Designing a minibinder against a putative lumazine-binding protein

The target is a putative lumazine-binding protein from Endozoicomonadaceae.

Target sequence: MSELASIEQLTTDYFRSLHEGDLETIRRLYHPACMLMCGDGRDINTMTMAQYLEVVSERVPPKEAGQPLFGSVVSIDLAGSETAMVKVNSAVQPRFFEDYLTLAKEAGAWKIVAKVYRVISS

Starting binder: MLSKEEQLKEALRKEGLNPDDFPLDEILEKHDDSSGTIYRDDNYAISAAMNPETGEYVFRIRKRK

The two are predicted to dock like this:
Amino acid sequence: MSELASIEQLTTDYFRSLHEGDLETIRRLYHPACMLMCGDGRDINTMTMAQYLEVVSERVPPKEAGQPLFGSVVSIDLAGSETAMVKVNSAVQPRFFEDYLTLAKEAGAWKIVAKVYRVISS
Amino acid sequence: MLSKEEQLKEALRKEGLNPDDFPLDEILEKHDDSSGTIYRDDNYAISAAMNPETGEYVFRIRKRK
């Protein structure tokens, strides 16, 4: 499977994991040291993976609430075969997001090592 | 369709909890949709999401460890 195809599969799993609140998939896709950061023009809010997993575990998943499966890939920017930046659109309604996902390969698997995003309210 | 308040009360009763033990007016008036959690105390977390087509709410009540 090409690097591009592998990253596209990661984004598919990413959107489904949000939709379902699938903690096992999230643990597989994200590196444990990943930081999440969201800026709104005033502050930068940060979460560790432990904090993010707690947030996901507490919320009603989009699927359970009857929300549509949402996600699209805007761009994939490869830096060699082991580093990439991916921009996607995602949602946990009513919140919509633009995500920058920084990826690196670890032991042959692509991992999200940073997620910087913004909230687009509906 | 039941009101948001009645939907929340029903969700609490299904978990064996008494709605009168919760500050429902405050919960329903203001809640943090950024994470979906609308209430948290030492014992419980309550989260909500809405179906955008029907306007119906789904609640999750989780006992905290």

Every structure and binding outcome described here is computed rather than measured.

What do Met50→Phe and Arg60→Leu do to the starting binder? Met50 makes a backbone hydrogen bond with the target's Gln67, while Arg60 forms a salt bridge with its Glu64 and hydrogen-bonds to the backbone of its Ser57 and Arg59. Predicted binding is greatly reduced, and no reliable pose emerges. Leucine cannot make arginine's polar contacts, a plausible cause, though phenylalanine may share the blame.

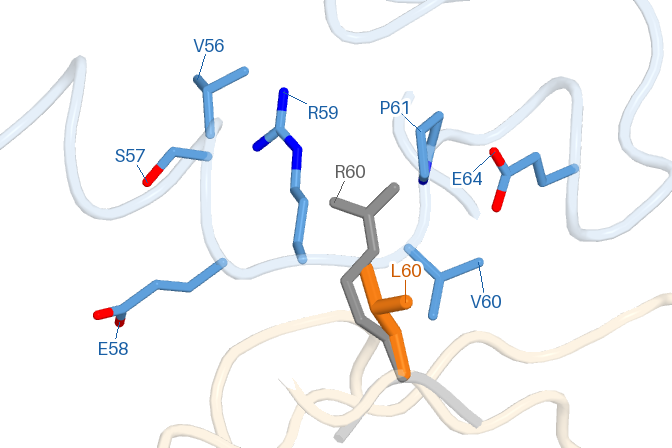
Arg60→Leu near the target's Ser57, Arg59 and Glu64, with the old side chain gray, the new one orange and target residues blue. These views use one predicted model apiece and draw its polar contacts as dashes; the description keeps to bonds found in a majority of the models.

How about Thr37→Gly with Met50→Leu? Thr37 hydrogen-bonds to the target's Glu58, and Met50 to its Gln67. The modelled interaction gets stronger, making this the parent sequence for the next step. The binder shifts, and Gly37 makes little contact. Leu50 keeps the Gln67 bond, adds a backbone bond to the target's Gln93 and rests against Gln93 and Pro94. That nonpolar packing probably helps, although glycine could also enable the shift.

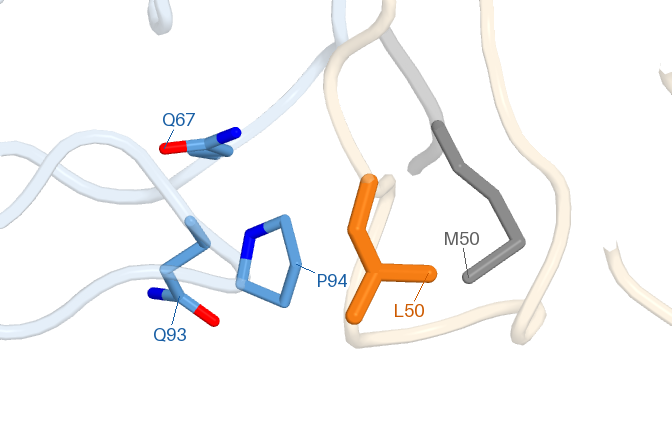
Met50→Leu beside the target's Gln67, Gln93 and Pro94.

Can the binder take Leu50→Ile and Asn51→Met? Leu50 has the contacts just described, while Asn51 only grazes the target's Ala65 and Gly66. The variant underperforms in silico. Ile50 retains leucine's contacts and Met51 reaches Ala65, but the binder's Pro52 and Tyr57 lose their packing on the target's Gln93 and Pro94, which may outweigh the gain.

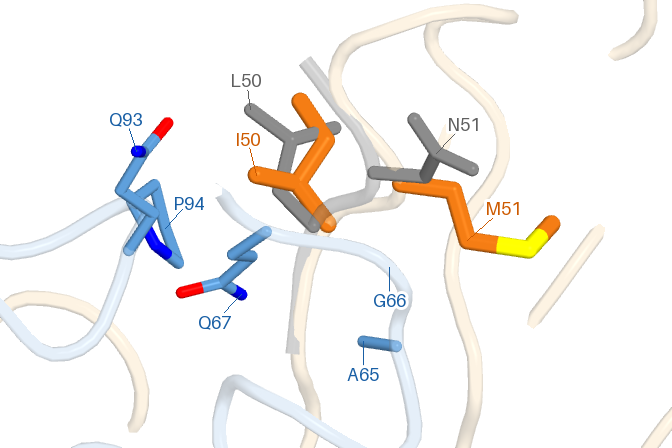
Leu50→Ile and Asn51→Met with the target's Ala65, Gln67, Gln93 and Pro94.

What about Leu50→Asn alone, at the position touching the target's Gln67, Gln93 and Pro94? Predicted binding is reduced. Asn50 keeps only the Gln67 bond. Asparagine resembles leucine in size but is polar, suggesting that this patch prefers a hydrophobic side chain.

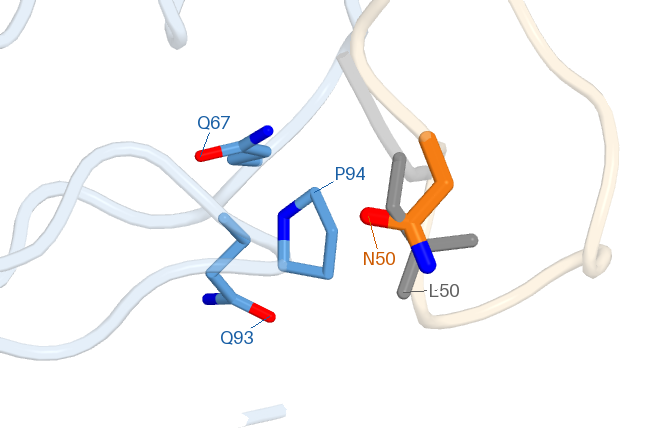
Leu50→Asn next to the target's Gln67, Gln93 and Pro94.

What comes of Ser35→Ala, Gly36→His, Ser47→Gly and Arg62→Lys? Loop residue Ser35 touches the target's Asn45, and Gly36 hardly touches anything. Ser47 bonds to the backbone of the target's Glu58 and Val60, and Arg62 pairs with Glu58. Predicted binding is improved, and all four mutations carry forward. Ala35 adds packing on the target's Cys38 and a backbone bond to its Tyr117, while His36 lies against its Met47. Gly47 and Lys62 largely let go, so the loop's new contacts are the likelier source of the gain.

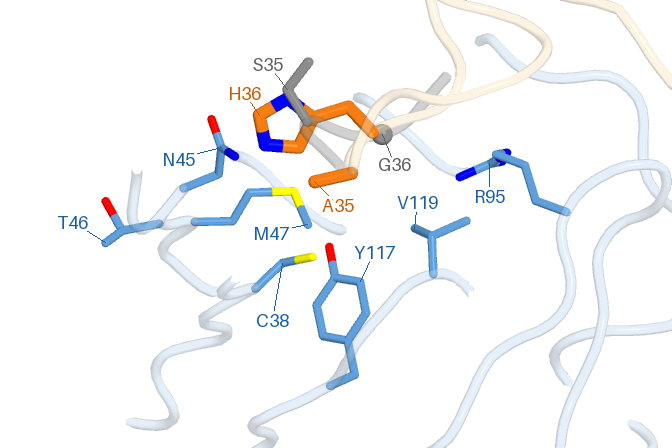
Ser35→Ala and Gly36→His among the target's Cys38, Asn45, Met47 and Tyr117.

How do Ala49→Lys, Leu50→Phe and Arg60→Trp fare? Ala49 sits against the target's Val60, Leu50 against its Pro94, and Arg60 bridges to its Glu64. The modelled interaction gets much weaker, with no dependable placement. Added bulk along the binder's strands and the loss of arginine's charge could both contribute.

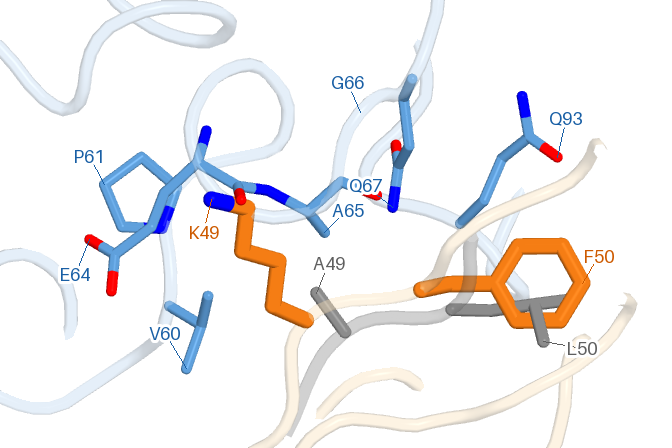
Leu50→Phe and Ala49→Lys laid onto the parent's pose, near the target's Val60, Gln67 and Gln93.

What if the mutations are Ala35→Ser, Arg40→Gln, Pro52→Phe and Phe59→Tyr? Ala35 contacts the target's Cys38, Asn45 and Tyr117, Arg40 forms a salt bridge with its Glu58, Pro52 lies against its Gln67 and Gln93, and Phe59 brushes its Val60. This combination badly underperforms in silico and cannot be placed with confidence. Removing the salt bridge and a loop-stiffening proline are both possible reasons.

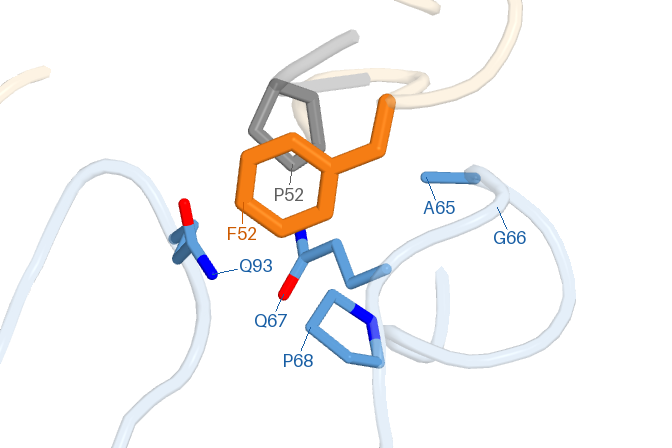
Pro52→Phe laid onto the parent's pose, beside the target's Gln67 and Gln93.

How does the interface respond to Arg40→Tyr and Ala45→Asp? Both original residues meet the target's Glu58, through a salt bridge and packing respectively. Predicted binding is sharply reduced, and the pose becomes uncertain. Removing a positive charge and adding a negative one beside a glutamate probably turns attraction into repulsion.

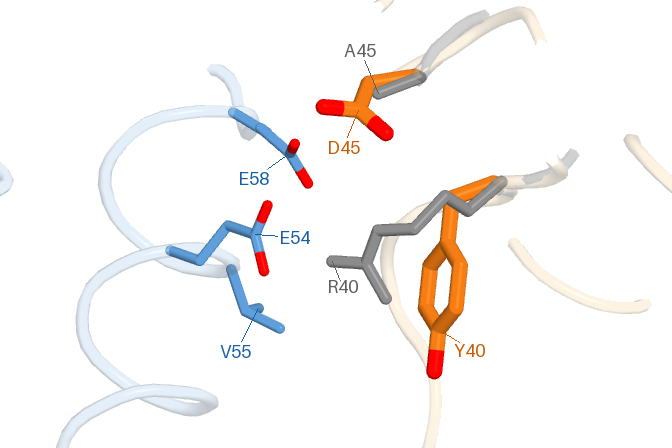
Arg40→Tyr and Ala45→Asp laid onto the parent's pose, near the target's Glu54 and Glu58.

Where do Pro52→Gln, Tyr57→Phe and Phe59→Met lead? Pro52 touches the target's Gln67 and Gln93, Tyr57 covers its Pro94, and Phe59 is peripheral. The modelled interaction gets weaker. Gln52 hydrogen-bonds to the target's Ala65 and Gln93, but Phe57 has no consistent contact, Met59 stays peripheral and the binder's Ala35 loses its partners. The new bonds apparently do not cover those losses.

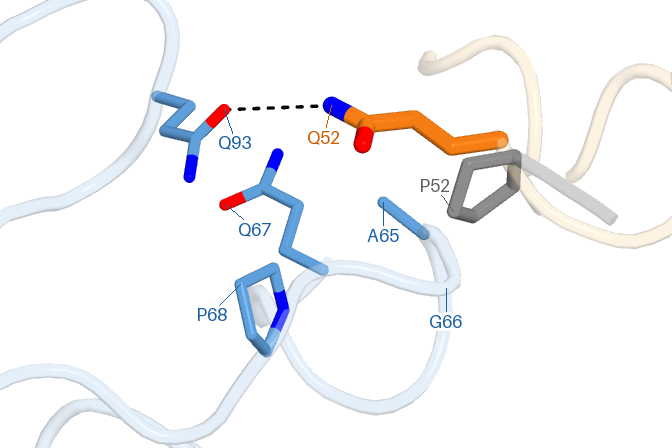
Pro52→Gln near the target's Ala65, Gln67 and Gln93, with the old binder laid onto the new pose.

What happens with Asp33→Ala, Ile38→Leu, Ala49→Lys and Phe59→Trp? Asp33 and Phe59 make only glancing contacts, Ile38 leans on the target's Glu58 and Arg59, and Ala49 on its Val60. The design falls far below the parent sequence in silico, without a trustworthy pose. Lys49 again accompanies a collapse, hinting that a long, charged side chain fits poorly against valine.

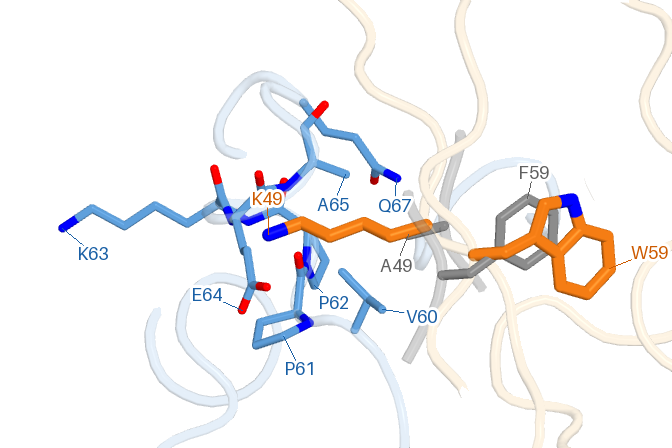
Ala49→Lys and Phe59→Trp laid onto the parent's pose, around the target's Val60 and Glu64.

And Ala35→Ile, Leu50→Gln and Lys62→Leu? Ala35 sits by the target's Cys38, Asn45 and Tyr117, Leu50 by its Gln93 and Pro94, and Lys62 just reaches its Ser57 and Glu58. Predicted binding is heavily reduced, leaving no credible pose. Polar Gln50 may repeat asparagine's problem, and isoleucine may crowd the loop.

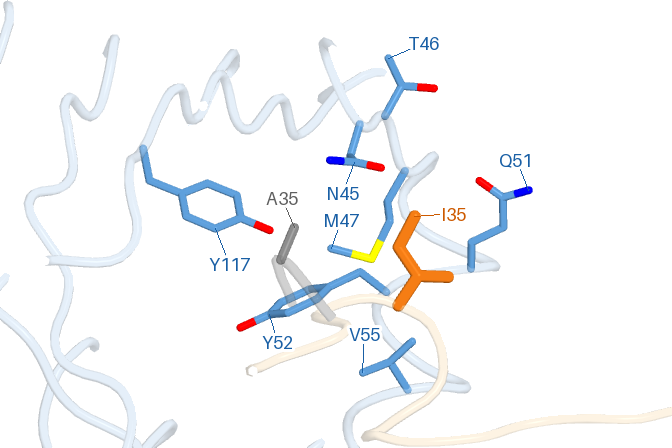
Ala35→Ile laid onto the parent's pose, near the target's Asn45, Met47 and Tyr117.

What is the effect of Asp32→Met, Asp33→Glu, Ala35→Tyr and Ile38→Phe? Both aspartates skim the target's Arg95, Ala35 meets its Cys38, Asn45 and Tyr117, and Ile38 its Glu58 and Arg59. The modelled interaction gets far weaker. Met32 gains the target's Pro94 and Glu33 stays marginal, but Tyr35 keeps only Asn45, and Phe38 trades Arg59 for the target's Val55. The aromatic rings may be too large, though the contacts alone do not explain so steep a drop.

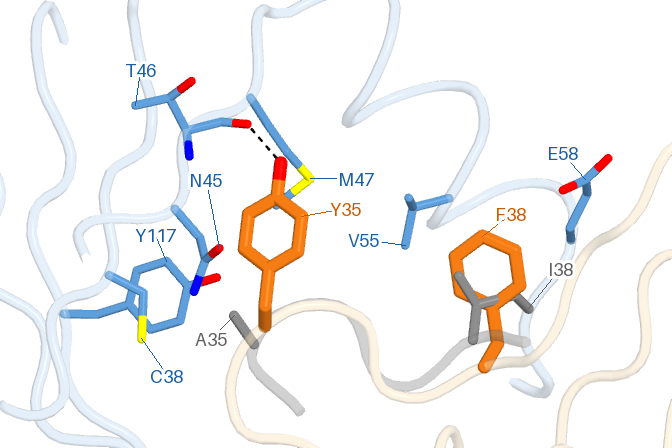
Ala35→Tyr and Ile38→Phe with the target's Cys38, Asn45, Val55 and Glu58.

What do His31→Leu, Ser34→Asp and Tyr57→Trp bring? His31 scarcely reaches the target's Pro94 and Arg95, Ser34 makes a backbone bond with Arg95, and Tyr57 rests on Pro94. This variant outperforms the parent sequence in silico and replaces it. The binder's Leu31, Asp32 and Asp34 now all make backbone bonds with Arg95, and Trp57 stays on Pro94. Ala35 loses its contacts, but neighboring His36 gains the target's Val55 and Tyr117. The firmer hold on Arg95, perhaps aided by aspartate's negative charge, is a likely contributor.

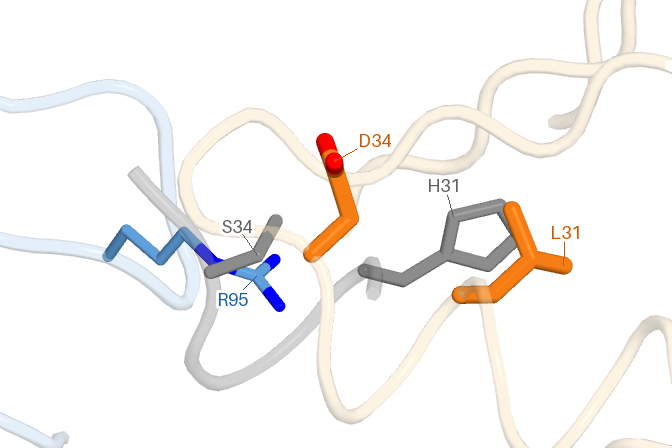
Ser34→Asp and His31→Leu beside the target's Arg95.

How do Ile38→Met, Leu50→Val, Val58→Ser and Arg60→Lys compare? On the target, Ile38 touches Glu58 and Arg59, Leu50 touches Gln67, Gln93 and Pro94, Val58 touches Val60 and Ala65, and Arg60 bonds to Ser57, Arg59 and Glu64. Predicted binding is reduced. Met38 preserves its contacts, but Val50 loses the Gln93 bond, Ser58 loses Ala65, and Lys60 loses the Glu64 salt bridge and the Arg59 bond. Lysine seems unable to bridge partners as arginine's broad tip does, though any of these losses could matter.

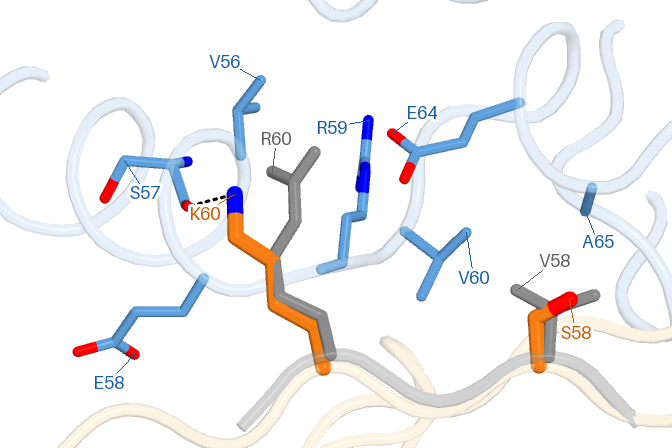
Arg60→Lys and Val58→Ser near the target's Ser57, Arg59, Val60, Glu64 and Ala65.

What does Ile38→Leu do alone, where isoleucine leans on the target's Glu58 and Arg59? The modelled interaction gets stronger, so the mutation is kept. Leu38 holds both contacts and adds the target's Val55, probably because its branch lies farther from the backbone. The earlier collapse involving Leu38 therefore likely came from the accompanying mutations.

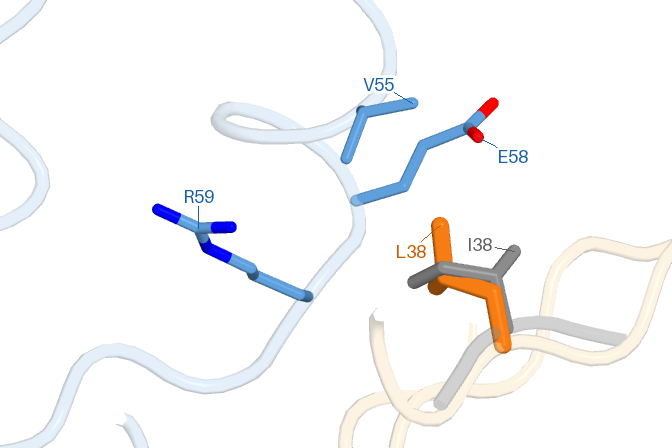
Ile38→Leu against the target's Val55, Glu58 and Arg59.

What follows from Arg40→Leu, Ala49→Leu, Trp57→Phe and Lys62→Thr? Arg40 pairs with the target's Glu58, Ala49 meets its Val60, Trp57 covers its Pro94, and Lys62 makes little contact. Predicted binding is drastically reduced, with no convincing pose. Every replacement of Arg40 or Ala49 has ended this way, implicating charge and crowding, although neither is tested alone.

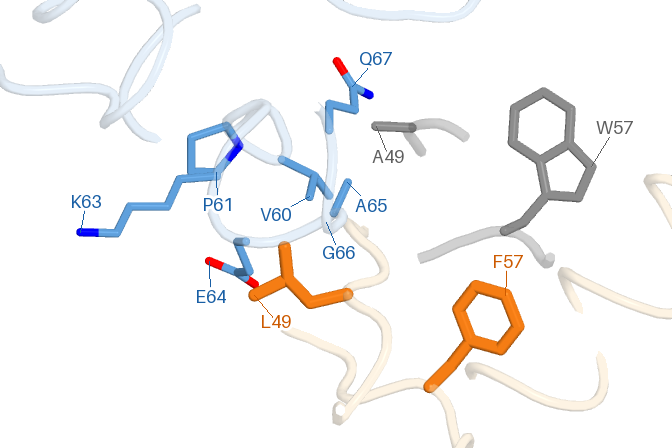
Ala49→Leu and Trp57→Phe laid onto the parent's pose, near the target's Val60, Ala65 and Gln67.

What about Leu38→Trp, Leu50→Ser and Arg64→Lys? Leu38 contacts the target's Val55, Glu58 and Arg59, Leu50 its Gln67, Gln93 and Pro94, and Arg64 only brushes its Glu54 and Glu58. The variant underperforms in silico by a wide margin. Trp38 swaps Arg59 for Glu54, Ser50 keeps only the Gln67 bond, and Lys64 has no lasting contact. New salt bridges from the binder's Arg40 and Lys62 seemingly cannot make up for what position 50 loses.

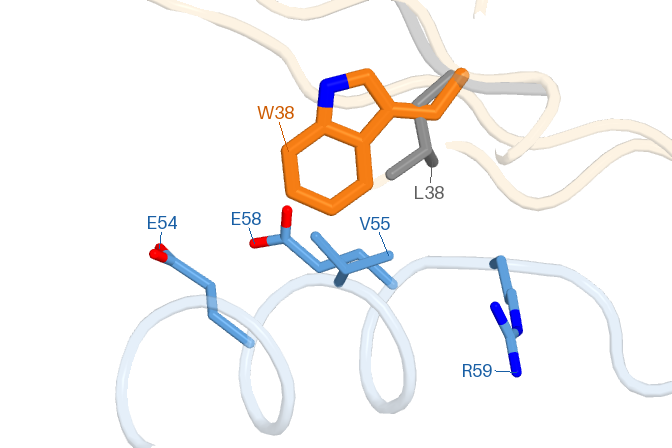
Leu38→Trp with the target's Glu54, Val55, Glu58 and Arg59.

The best design overall comes from the lone Ile38→Leu step. It far outperforms the starting binder in silico, and its interface is confidently predicted.

Final binder: MLSKEEQLKEALRKEGLNPDDFPLDEILEKLDDDAHGLYRDDNYAIGAALNPETGEWVFRIKKRK

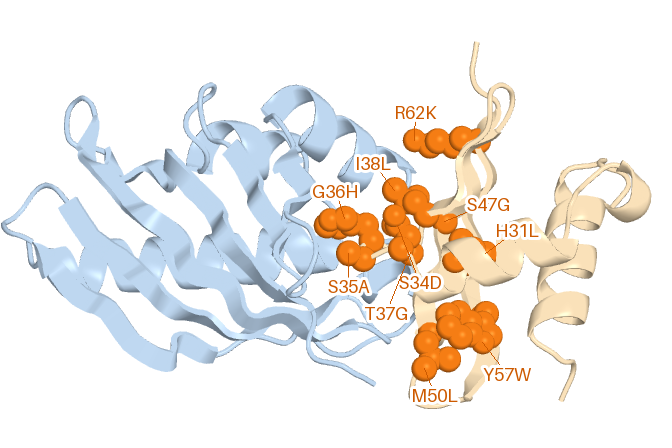
The final complex, with the target pale blue, the binder pale orange and side chains that differ from the start as orange spheres.

The predictions favor a binder with medium-sized hydrophobic side chains at positions 38 and 50. Leucine suits both, meeting the target's Val55 and Pro94 respectively, and these preferences have the support of single mutations. Evidence from combined mutations favors arginines at 40 and 60, paired with the target's Glu58 and Glu64, and small alanines at 45 and 49 against its Glu58 and Val60.

Around that core, the preferred model has the binder's backbone at 31, 32 and 34 bonding to the target's Arg95, and His36 against its Met47, Val55 and Tyr117. The binder's Pro52, Trp57 and Val58 add packing on the target's Gln93, Pro94 and Ala65 respectively. The predictions argue against polar side chains at 50, bulk at 35 or 49, aromatic rings at 38, negative charge near the target's Glu58, and giving up either salt-bridging arginine.